Side-chain replacements in a minibinder against an archaeal DUF3227 protein

The starting design was a 77-residue minibinder that laid two helices and its N-terminal loop against a largely helical surface of the target, a DUF3227 domain-containing protein from a Candidatus Bathyarchaeota archaeon. All structures and binding outcomes described here were computed, and none was measured.

Target sequence: MINAVEKGEGWNAFFVEVVDETLKQILKEDGAKVIYEFLENHSCLKLEEISDKPEVFSASLEMLMASAARVIEQMILKKLYSELGLKFEEKKGCGFPDYIKELRKSAVDKE

Starting binder sequence: MPPVTEEVIERLAENVIERLRAMRRGGPDEEEAAAVEIAVTIFINLVFLSMRNGRRNSRRTRRRLARLLRRVLRAAR

In silico complex, binder last:
Amino acid sequence: MINAVEKGEGWNAFFVEVVDETLKQILKEDGAKVIYEFLENHSCLKLEEISDKPEVFSASLEMLMASAARVIEQMILKKLYSELGLKFEEKKGCGFPDYIKELRKSAVDKE
Amino acid sequence: MPPVTEEVIERLAENVIERLRAMRRGGPDEEEAAAVEIAVTIFINLVFLSMRNGRRNSRRTRRRLARLLRRVLRAAR
Repeated sequence: MINAVEKGEGWNAFFVEVVDETLKQILKEDGAKVIYEFLENHSCLKLEEISDKPEVFSASLEMLMASAARVIEQMILKKLYSELGLKFEEKKGCGFPDYIKELRKSAVDKE
Repeated sequence: MPPVTEEVIERLAENVIERLRAMRRGGPDEEEAAAVEIAVTIFINLVFLSMRNGRRNSRRTRRRLARLLRRVLRAAR
């Protein structure tokens, strides 16, 4: 875990690293670039901002890849929870932004 | 400004086609098949979004995108 939680910059770097690893695992380098170009050009969302706006990130993925967005989001969540030593459990009515907010809160509370 | 350039769409298509062909030759790998299915979905959505911008697309661009789509779909059969 990178020096997360202070000022939020460590959290964003950690989140971005997990997202980047997940996207490259599934789509390889060229595919990940497609996602980043879409986020920046369509949603005006820079990579360094995605952890602050998880709802925009999630909505953008859904626009780009429809139901496949959920698969990628679940892979990201499982890796985030695992890297923090937590167990990912799906909850009714929770979406990607809700889990990201929970993770950020949990990381702060444990420290 | 278009969300993704034609050049990037073409590179994604070529990547997807090669991965589909490799799976046919080497047999199914469940993890790779799932990843490629996601990549195919992304590619199709990108072509759809690009073609909806008809005012900004030339006839040549639309024909090029249609050819890429057919190539991907043939490789996926």

Binder helix 2 covered a hydrophobic patch. Its Ala35 rested on target Ile26, and its Ile38 on target Ile26, Ala68, Val71 and Ile72. Binder Thr41, Ile42 and Leu46 together covered target Leu27, Leu64 and Met65, while binder Asn45 hydrogen-bonded to the backbone of target Leu64. On helix 1, Val8 and Leu12 met target Val34, and Arg19 hydrogen-bonded to the backbone of target Ile26. In the binder's loop, Pro3 and Val4 lay against target Phe38, with the Pro3 backbone bonded to target Asn41.

In trial 1, the p.Arg11Ala variant was predicted to bind the target about as well as the starting design. Arg11, on helix 1, had only grazed target Asp30. Alanine sat against that residue, and the backbone of binder Thr5 gained a hydrogen bond to target Glu37. The long, charged side chain apparently contributed little, and the replacement was not kept.

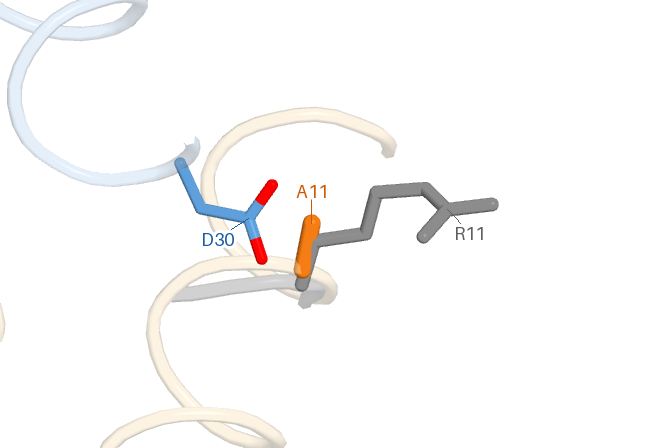
The p.Arg11Ala site beside target Asp30, with the old side chain in gray, the new one in orange and target residues in blue. These views use one predicted model apiece and draw its polar contacts as dashes; the text counts only contacts that most of the models share.

In trial 2, predicted affinity decreased following p.Ile38Phe. Isoleucine had fitted among target Ile26, Ala68, Val71 and Ile72, whereas the variant could not be placed reliably. A rigid aromatic ring may be too bulky for this aliphatic hollow.

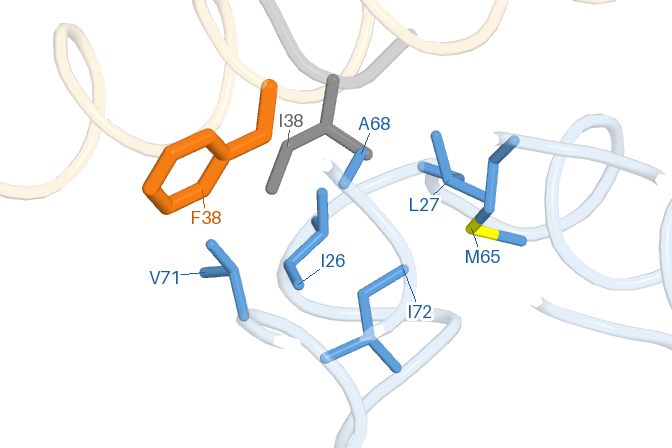
The p.Ile38Phe site among target Ile26, Leu27, Met65, Ala68, Val71 and Ile72.

When introduced in trial 3, p.Thr41Met had no appreciable effect on predicted binding. This helix 2 position exchanged target Met65 for Ala68 as its partner. Binder Asn15 and Ala39 picked up contacts with target Lys28 and Ile26, respectively, and binder Arg19 bonded to the backbone of target Gln25, but binder Leu12 left target Val34. The gains and losses seemed to cancel, and Thr41 stayed.

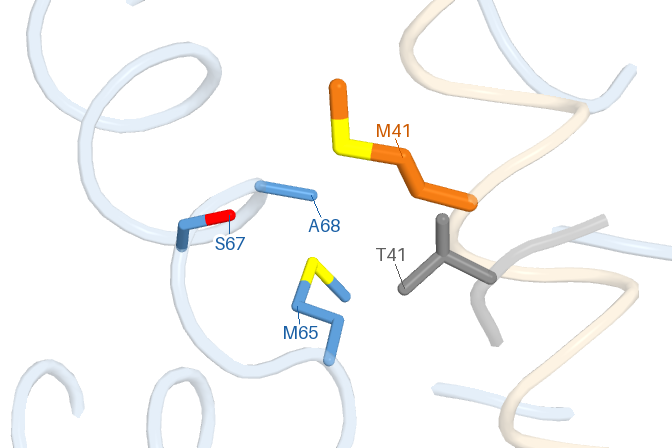
The p.Thr41Met site with target Met65, Ser67 and Ala68.

The p.Arg11Leu variant of trial 4 was predicted to bind worse than the starting design. The glancing contact of arginine with target Asp30 gave way to an uncertain arrangement. Since alanine had been tolerated, the likelier problem was a bulky hydrophobic group beside a carboxylate, rather than the loss of charge.

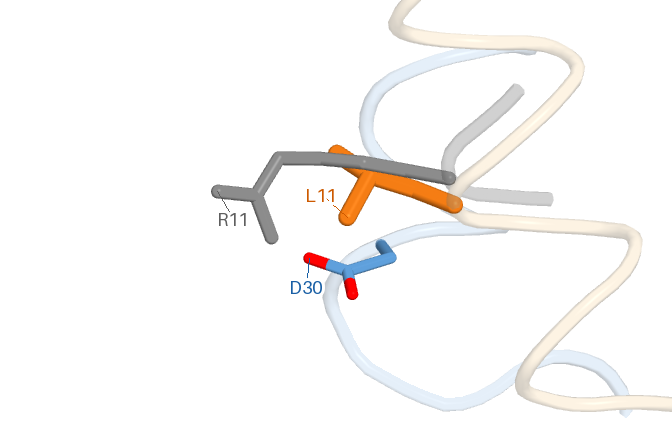
The p.Arg11Leu site beside target Asp30.

In trial 5, computed affinity was maintained following p.Thr5His. Threonine in this loop had merely brushed target Glu37, while histidine lay against target His42 and hydrogen-bonded to it. However, binder Leu12, Ala35 and Asn45 lost their packing against target Val34, Ile26 and Leu64, respectively. Looser seating of the helices may have offset the new bond, and the replacement was set aside.

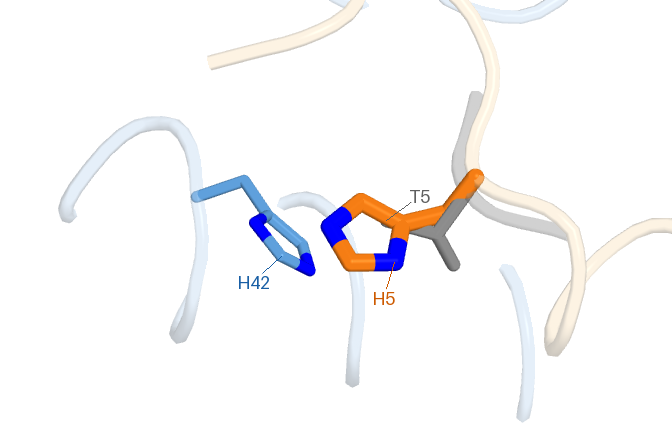
The p.Thr5His site with target His42, the old binder being superposed on the new pose.

Introducing p.Thr5Asp in trial 6 left predicted binding essentially unchanged. The faint contact with target Glu37 disappeared, and aspartate found no lasting partner. A loop side chain can probably turn toward solvent and avoid a nearby like charge. Thr5 was retained.

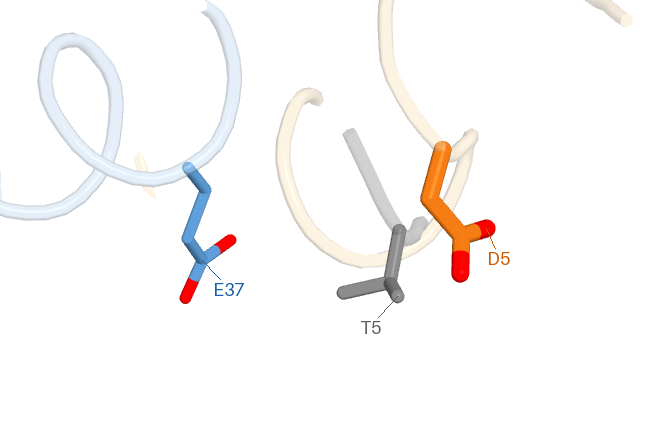
The p.Thr5Asp site near target Glu37.

In trial 7, the variant combining p.Asn45Leu and p.Leu49Ile on helix 2 was predicted to bind worse. Asn45 had both touched target Leu64 and hydrogen-bonded to its backbone, and Leu49 had just reached target Phe38. No dependable model of the variant complex emerged. A leucine side chain cannot supply that hydrogen bond, which offers one explanation, but neither replacement was tested alone.

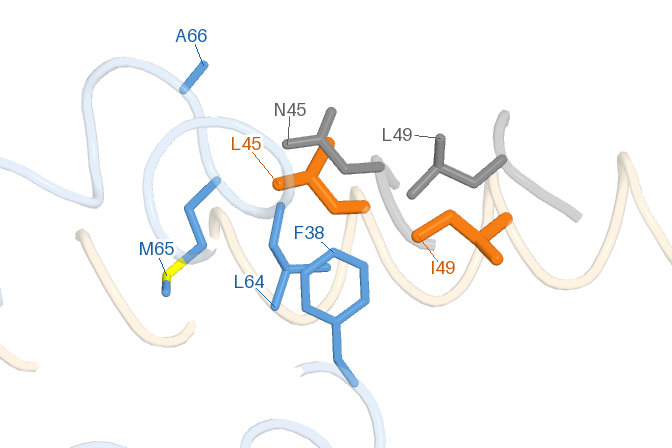
The p.Asn45Leu and p.Leu49Ile sites with target Phe38, Leu64, Met65 and Ala66.

In trial 8, predicted affinity increased following p.Ile38Leu. Leucine met the same target residues as isoleucine had, namely Ile26, Ala68, Val71 and Ile72. Binder Ile42 gained contact with target Ala68, while binder Leu12 and Asn45 lost packing against target Val34 and Leu64. Moving the branch point outward may have eased the fit without the bulk of phenylalanine, although the contacts alone did not establish this. The variant became the best design so far.

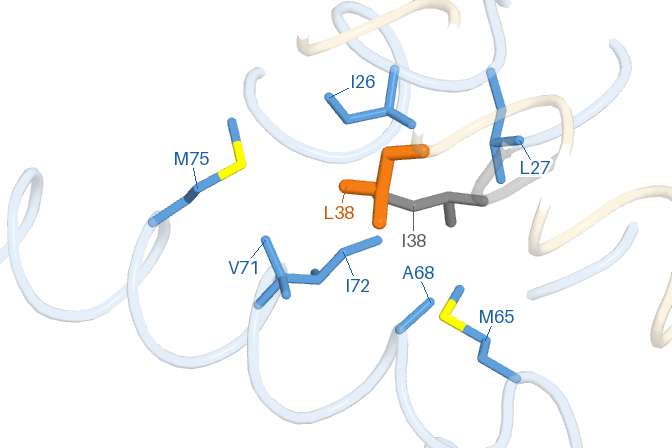
The p.Ile38Leu site among target Ile26, Ala68, Val71, Ile72 and their neighbors.

When introduced into that design in trial 9, p.Arg19Tyr severely impaired predicted binding. Arg19 had hydrogen-bonded to the backbone of target Ile26 and lain along target Lys28, despite their shared positive charge. The tyrosine variant had no well-defined position on the target, suggesting that a stiff ring could not stand in for a long, flexible hydrogen-bond donor.

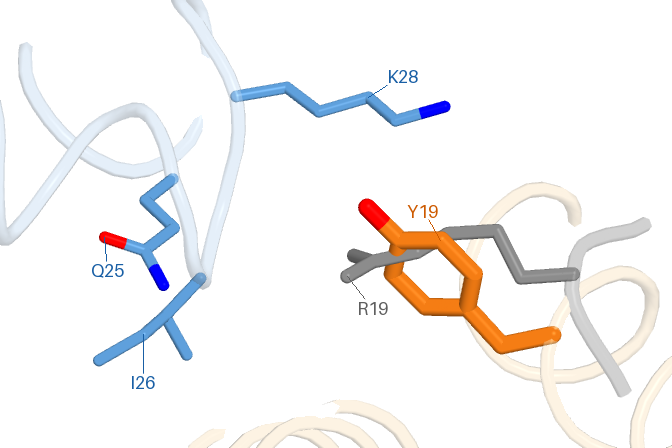
The p.Arg19Tyr site with target Gln25, Ile26 and Lys28.

The p.Arg19Asn variant of trial 10 was predicted to bind worse than the best design so far, and its placement was also uncertain. Asparagine can donate a hydrogen bond but was probably too short to reach the backbone of target Ile26. With neither tyrosine nor asparagine did removing the like charge near target Lys28 appear to compensate.

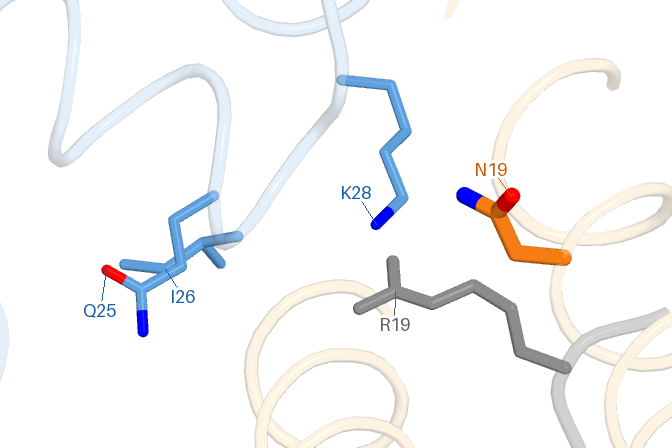
The p.Arg19Asn site with target Gln25, Ile26 and Lys28.

In trial 11, computed affinity fell sharply following p.Glu31Lys. In the best design so far, Glu31 on helix 2 hydrogen-bonded to target Gln25; the variant's contacts could not be assigned with confidence. Lysine reverses the charge and cannot accept a hydrogen bond, and either difference might have mattered.

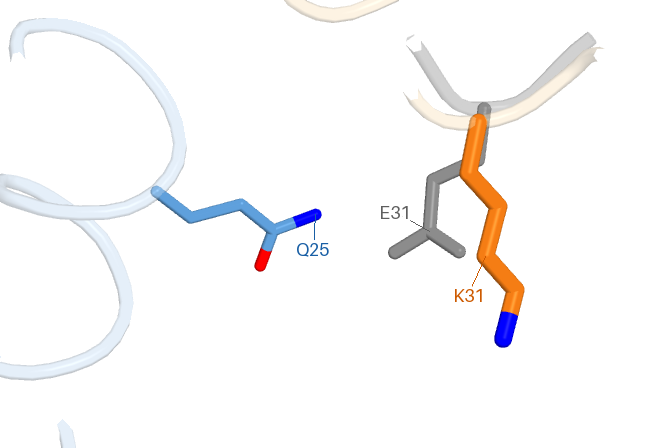
The p.Glu31Lys site beside target Gln25.

Introducing p.Ala39Lys in trial 12 impaired predicted binding. The methyl group of Ala39, on helix 2, had rested on target Ile26, and the variant settled into no convincing arrangement. A long, charged side chain was probably hard to accommodate so close to a hydrophobic surface.

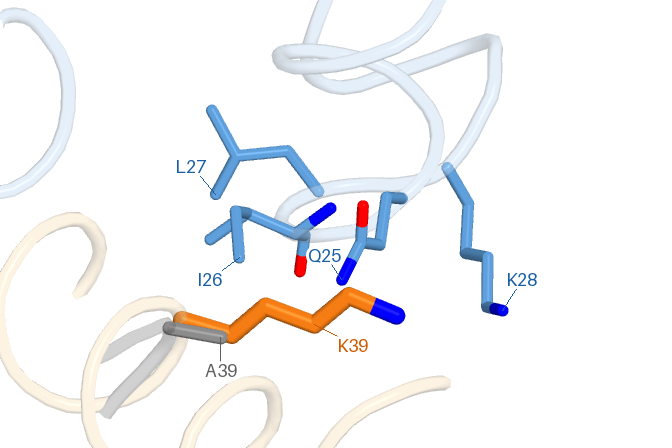
The p.Ala39Lys variant superposed on the earlier design's pose, with target Gln25, Ile26, Leu27 and Lys28.

In trial 13, the p.Glu31Ser variant was predicted to bind far worse. It lacked the carboxylate that had bonded to target Gln25, and the complex could not be modelled reliably. Because a small neutral residue was very costly, as lysine had been, the loss of glutamate's reach or negative charge seemed the common cause.

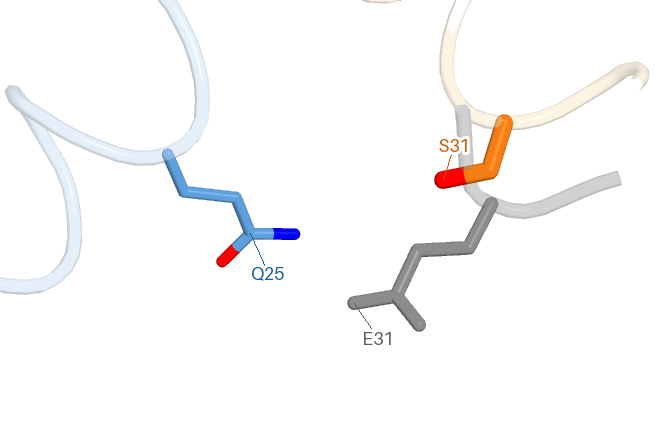
The p.Glu31Ser site beside target Gln25.

In trial 14, predicted affinity rose greatly following p.Val8Arg. Valine on helix 1 had touched target Val34. Arginine instead stretched along target Lys33 and Glu37 and formed a salt bridge with the latter. The binder's loop also engaged more fully, as the backbones of Pro3 and Thr5 gained hydrogen bonds to target Asn41 and Glu37, and Val4 gained packing against target Phe38. The ion pair and better-seated loop apparently outweighed the nearby positive charge of target Lys33. The replacement was carried forward alongside Leu38.

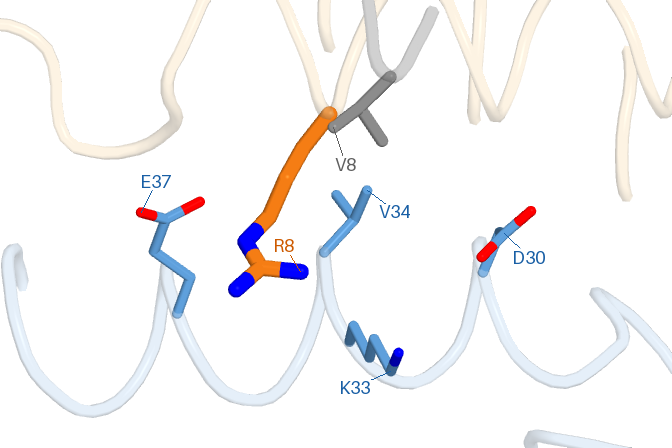
The p.Val8Arg site with target Asp30, Lys33, Val34 and Glu37.

When introduced into this new background in trial 15, p.Arg11Ala had little effect on predicted binding. Arg11 had by now formed a salt bridge with target Asp30, and alanine kept the packing while giving up the ion pair. A salt bridge in a model is thus not necessarily valuable, perhaps because water competes for the charges. Arg11 was left in place.

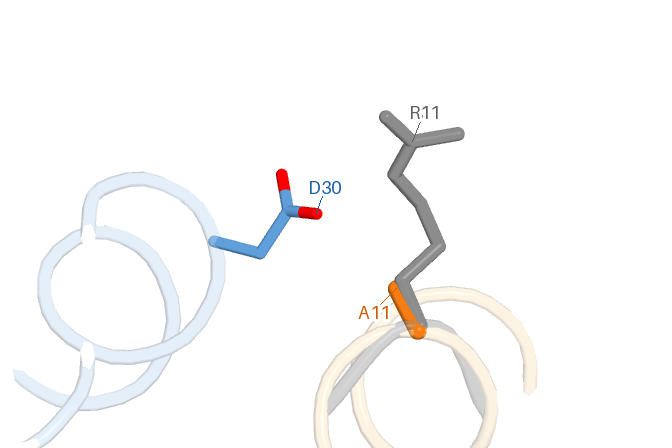
The p.Arg11Ala site beside target Asp30.

The p.Asn15Glu variant of trial 16 was predicted to bind about as well as the best design so far. Asn15, on helix 1, had no consistent target partner. Glutamate reached target Lys28 but also approached the negatively charged target Asp30, so repulsion may have cancelled the added contact. It was not adopted.

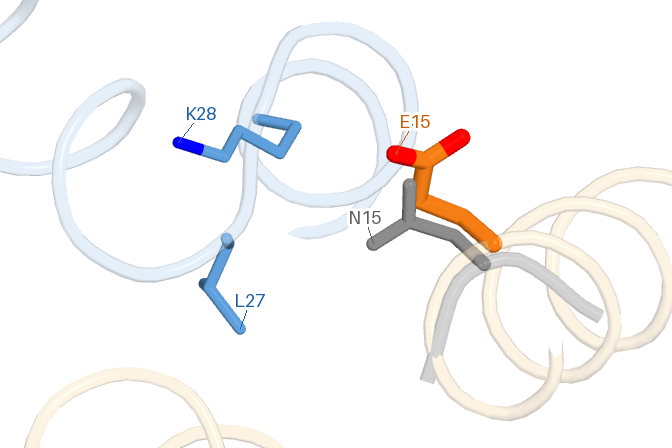
The p.Asn15Glu site with target Leu27 and Lys28.

In trial 17, computed affinity dropped steeply following p.Ala39Leu. Alanine had lightly touched target Ile26 and Leu27, and leucine pressed against Leu27. Binder Leu38 gained contacts with target Leu27 and Met65, and binder Arg8 met target Val34 while leaving the charge of target Lys33. However, binder Val4 lost target Val34, and binder Arg19 lost its bond to the backbone of target Ile26. Together with the lysine result, this suggested that a large side chain here disturbs the seating of the binder, even when it adds hydrophobic contact.

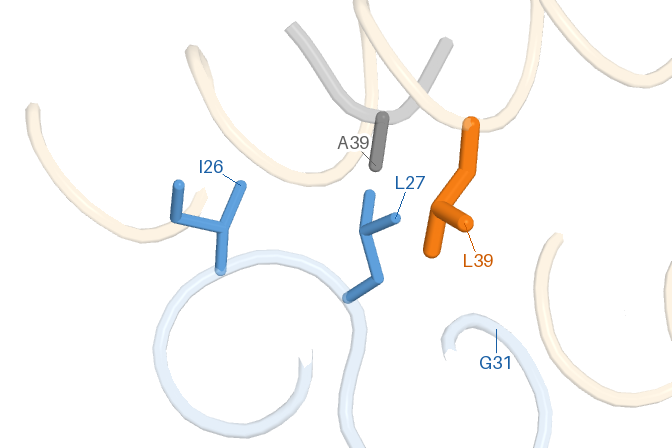
The p.Ala39Leu site with target Ile26, Leu27 and Gly31.

Introducing p.Thr5Ser in trial 18 made no clear difference to predicted binding. The hydrogen bond to target Glu37 persisted, as expected for one made by the binder's backbone, although binder Asn45 lost a bond to the backbone of target Met63. The best design so far was unchanged.

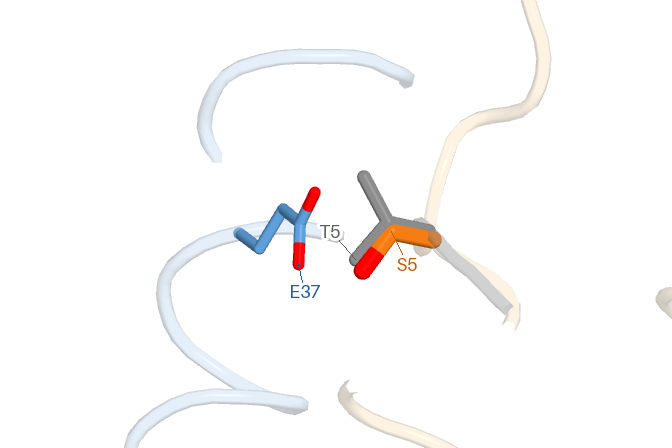
The p.Thr5Ser site beside target Glu37.

In trial 19, the variant combining p.Asn15Gln and p.Thr41Ile was predicted to bind better. Where Asn15 had lacked a stable partner, the longer glutamine hydrogen-bonded to the backbone of target Leu27 and lay against target Lys28, without the charge that glutamate had brought near target Asp30. Thr41 had skimmed target Ala68, and isoleucine made only light contact with target Met65, Ser67 and Ala68. Binder Thr5 lost its bond to target Glu37, and binder Leu38 its contact with target Ile72. Both replacements were kept, and their separate contributions remained unknown.

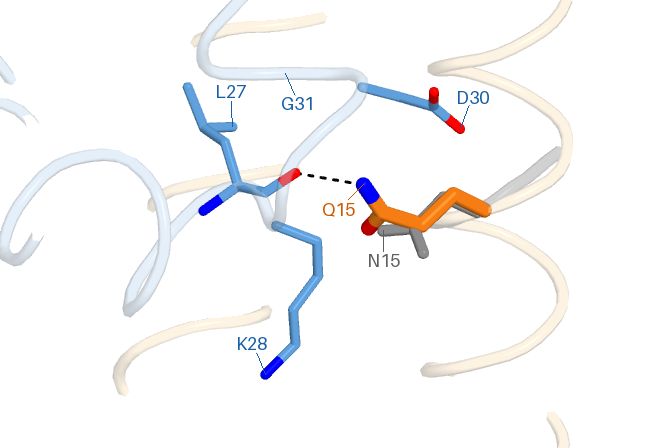
The p.Asn15Gln site with target Leu27, Lys28, Asp30 and Gly31.

The best design overall carried p.Val8Arg, p.Asn15Gln, p.Ile38Leu and p.Thr41Ile. It was predicted to bind far better than the starting design, and its interface was modelled with confidence.

Final binder sequence: MPPVTEERIERLAEQVIERLRAMRRGGPDEEEAAAVELAVIIFINLVFLSMRNGRRNSRRTRRRLARLLRRVLRAAR

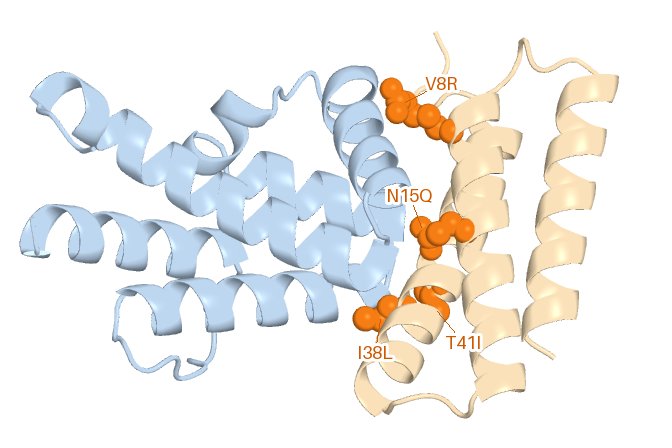
The whole final complex, with the target in pale blue, the binder in pale orange and the side chains that differ from the start as orange spheres.

Against this target, the predictions favored an aliphatic core bordered by long polar side chains. At the center, binder position 38 did best as leucine against target Ile26, Ala68 and Val71, and position 39 as a small alanine. Binder Ala35, Ile42, Leu46 and Leu49 extended the hydrophobic face, Asn45 bonded to the backbone of target Met63 and Leu64, and Pro3, Val4 and Leu12 covered target Val34 and Phe38, although none of these was varied alone. Around this core, the predictions favored binder Arg8 paired with target Glu37, Arg19 reaching the backbone of target Ile26, and Glu31, which had bonded to target Gln25 in an intermediate design. Binder Gln15 and Ile41 were favored as a pair, while position 5 was indifferent to every side chain tried. The predictions argued against an aromatic ring at binder position 38, larger residues at 39, leucine at 11, the combination of Leu45 and Ile49, and giving up Arg19 or Glu31.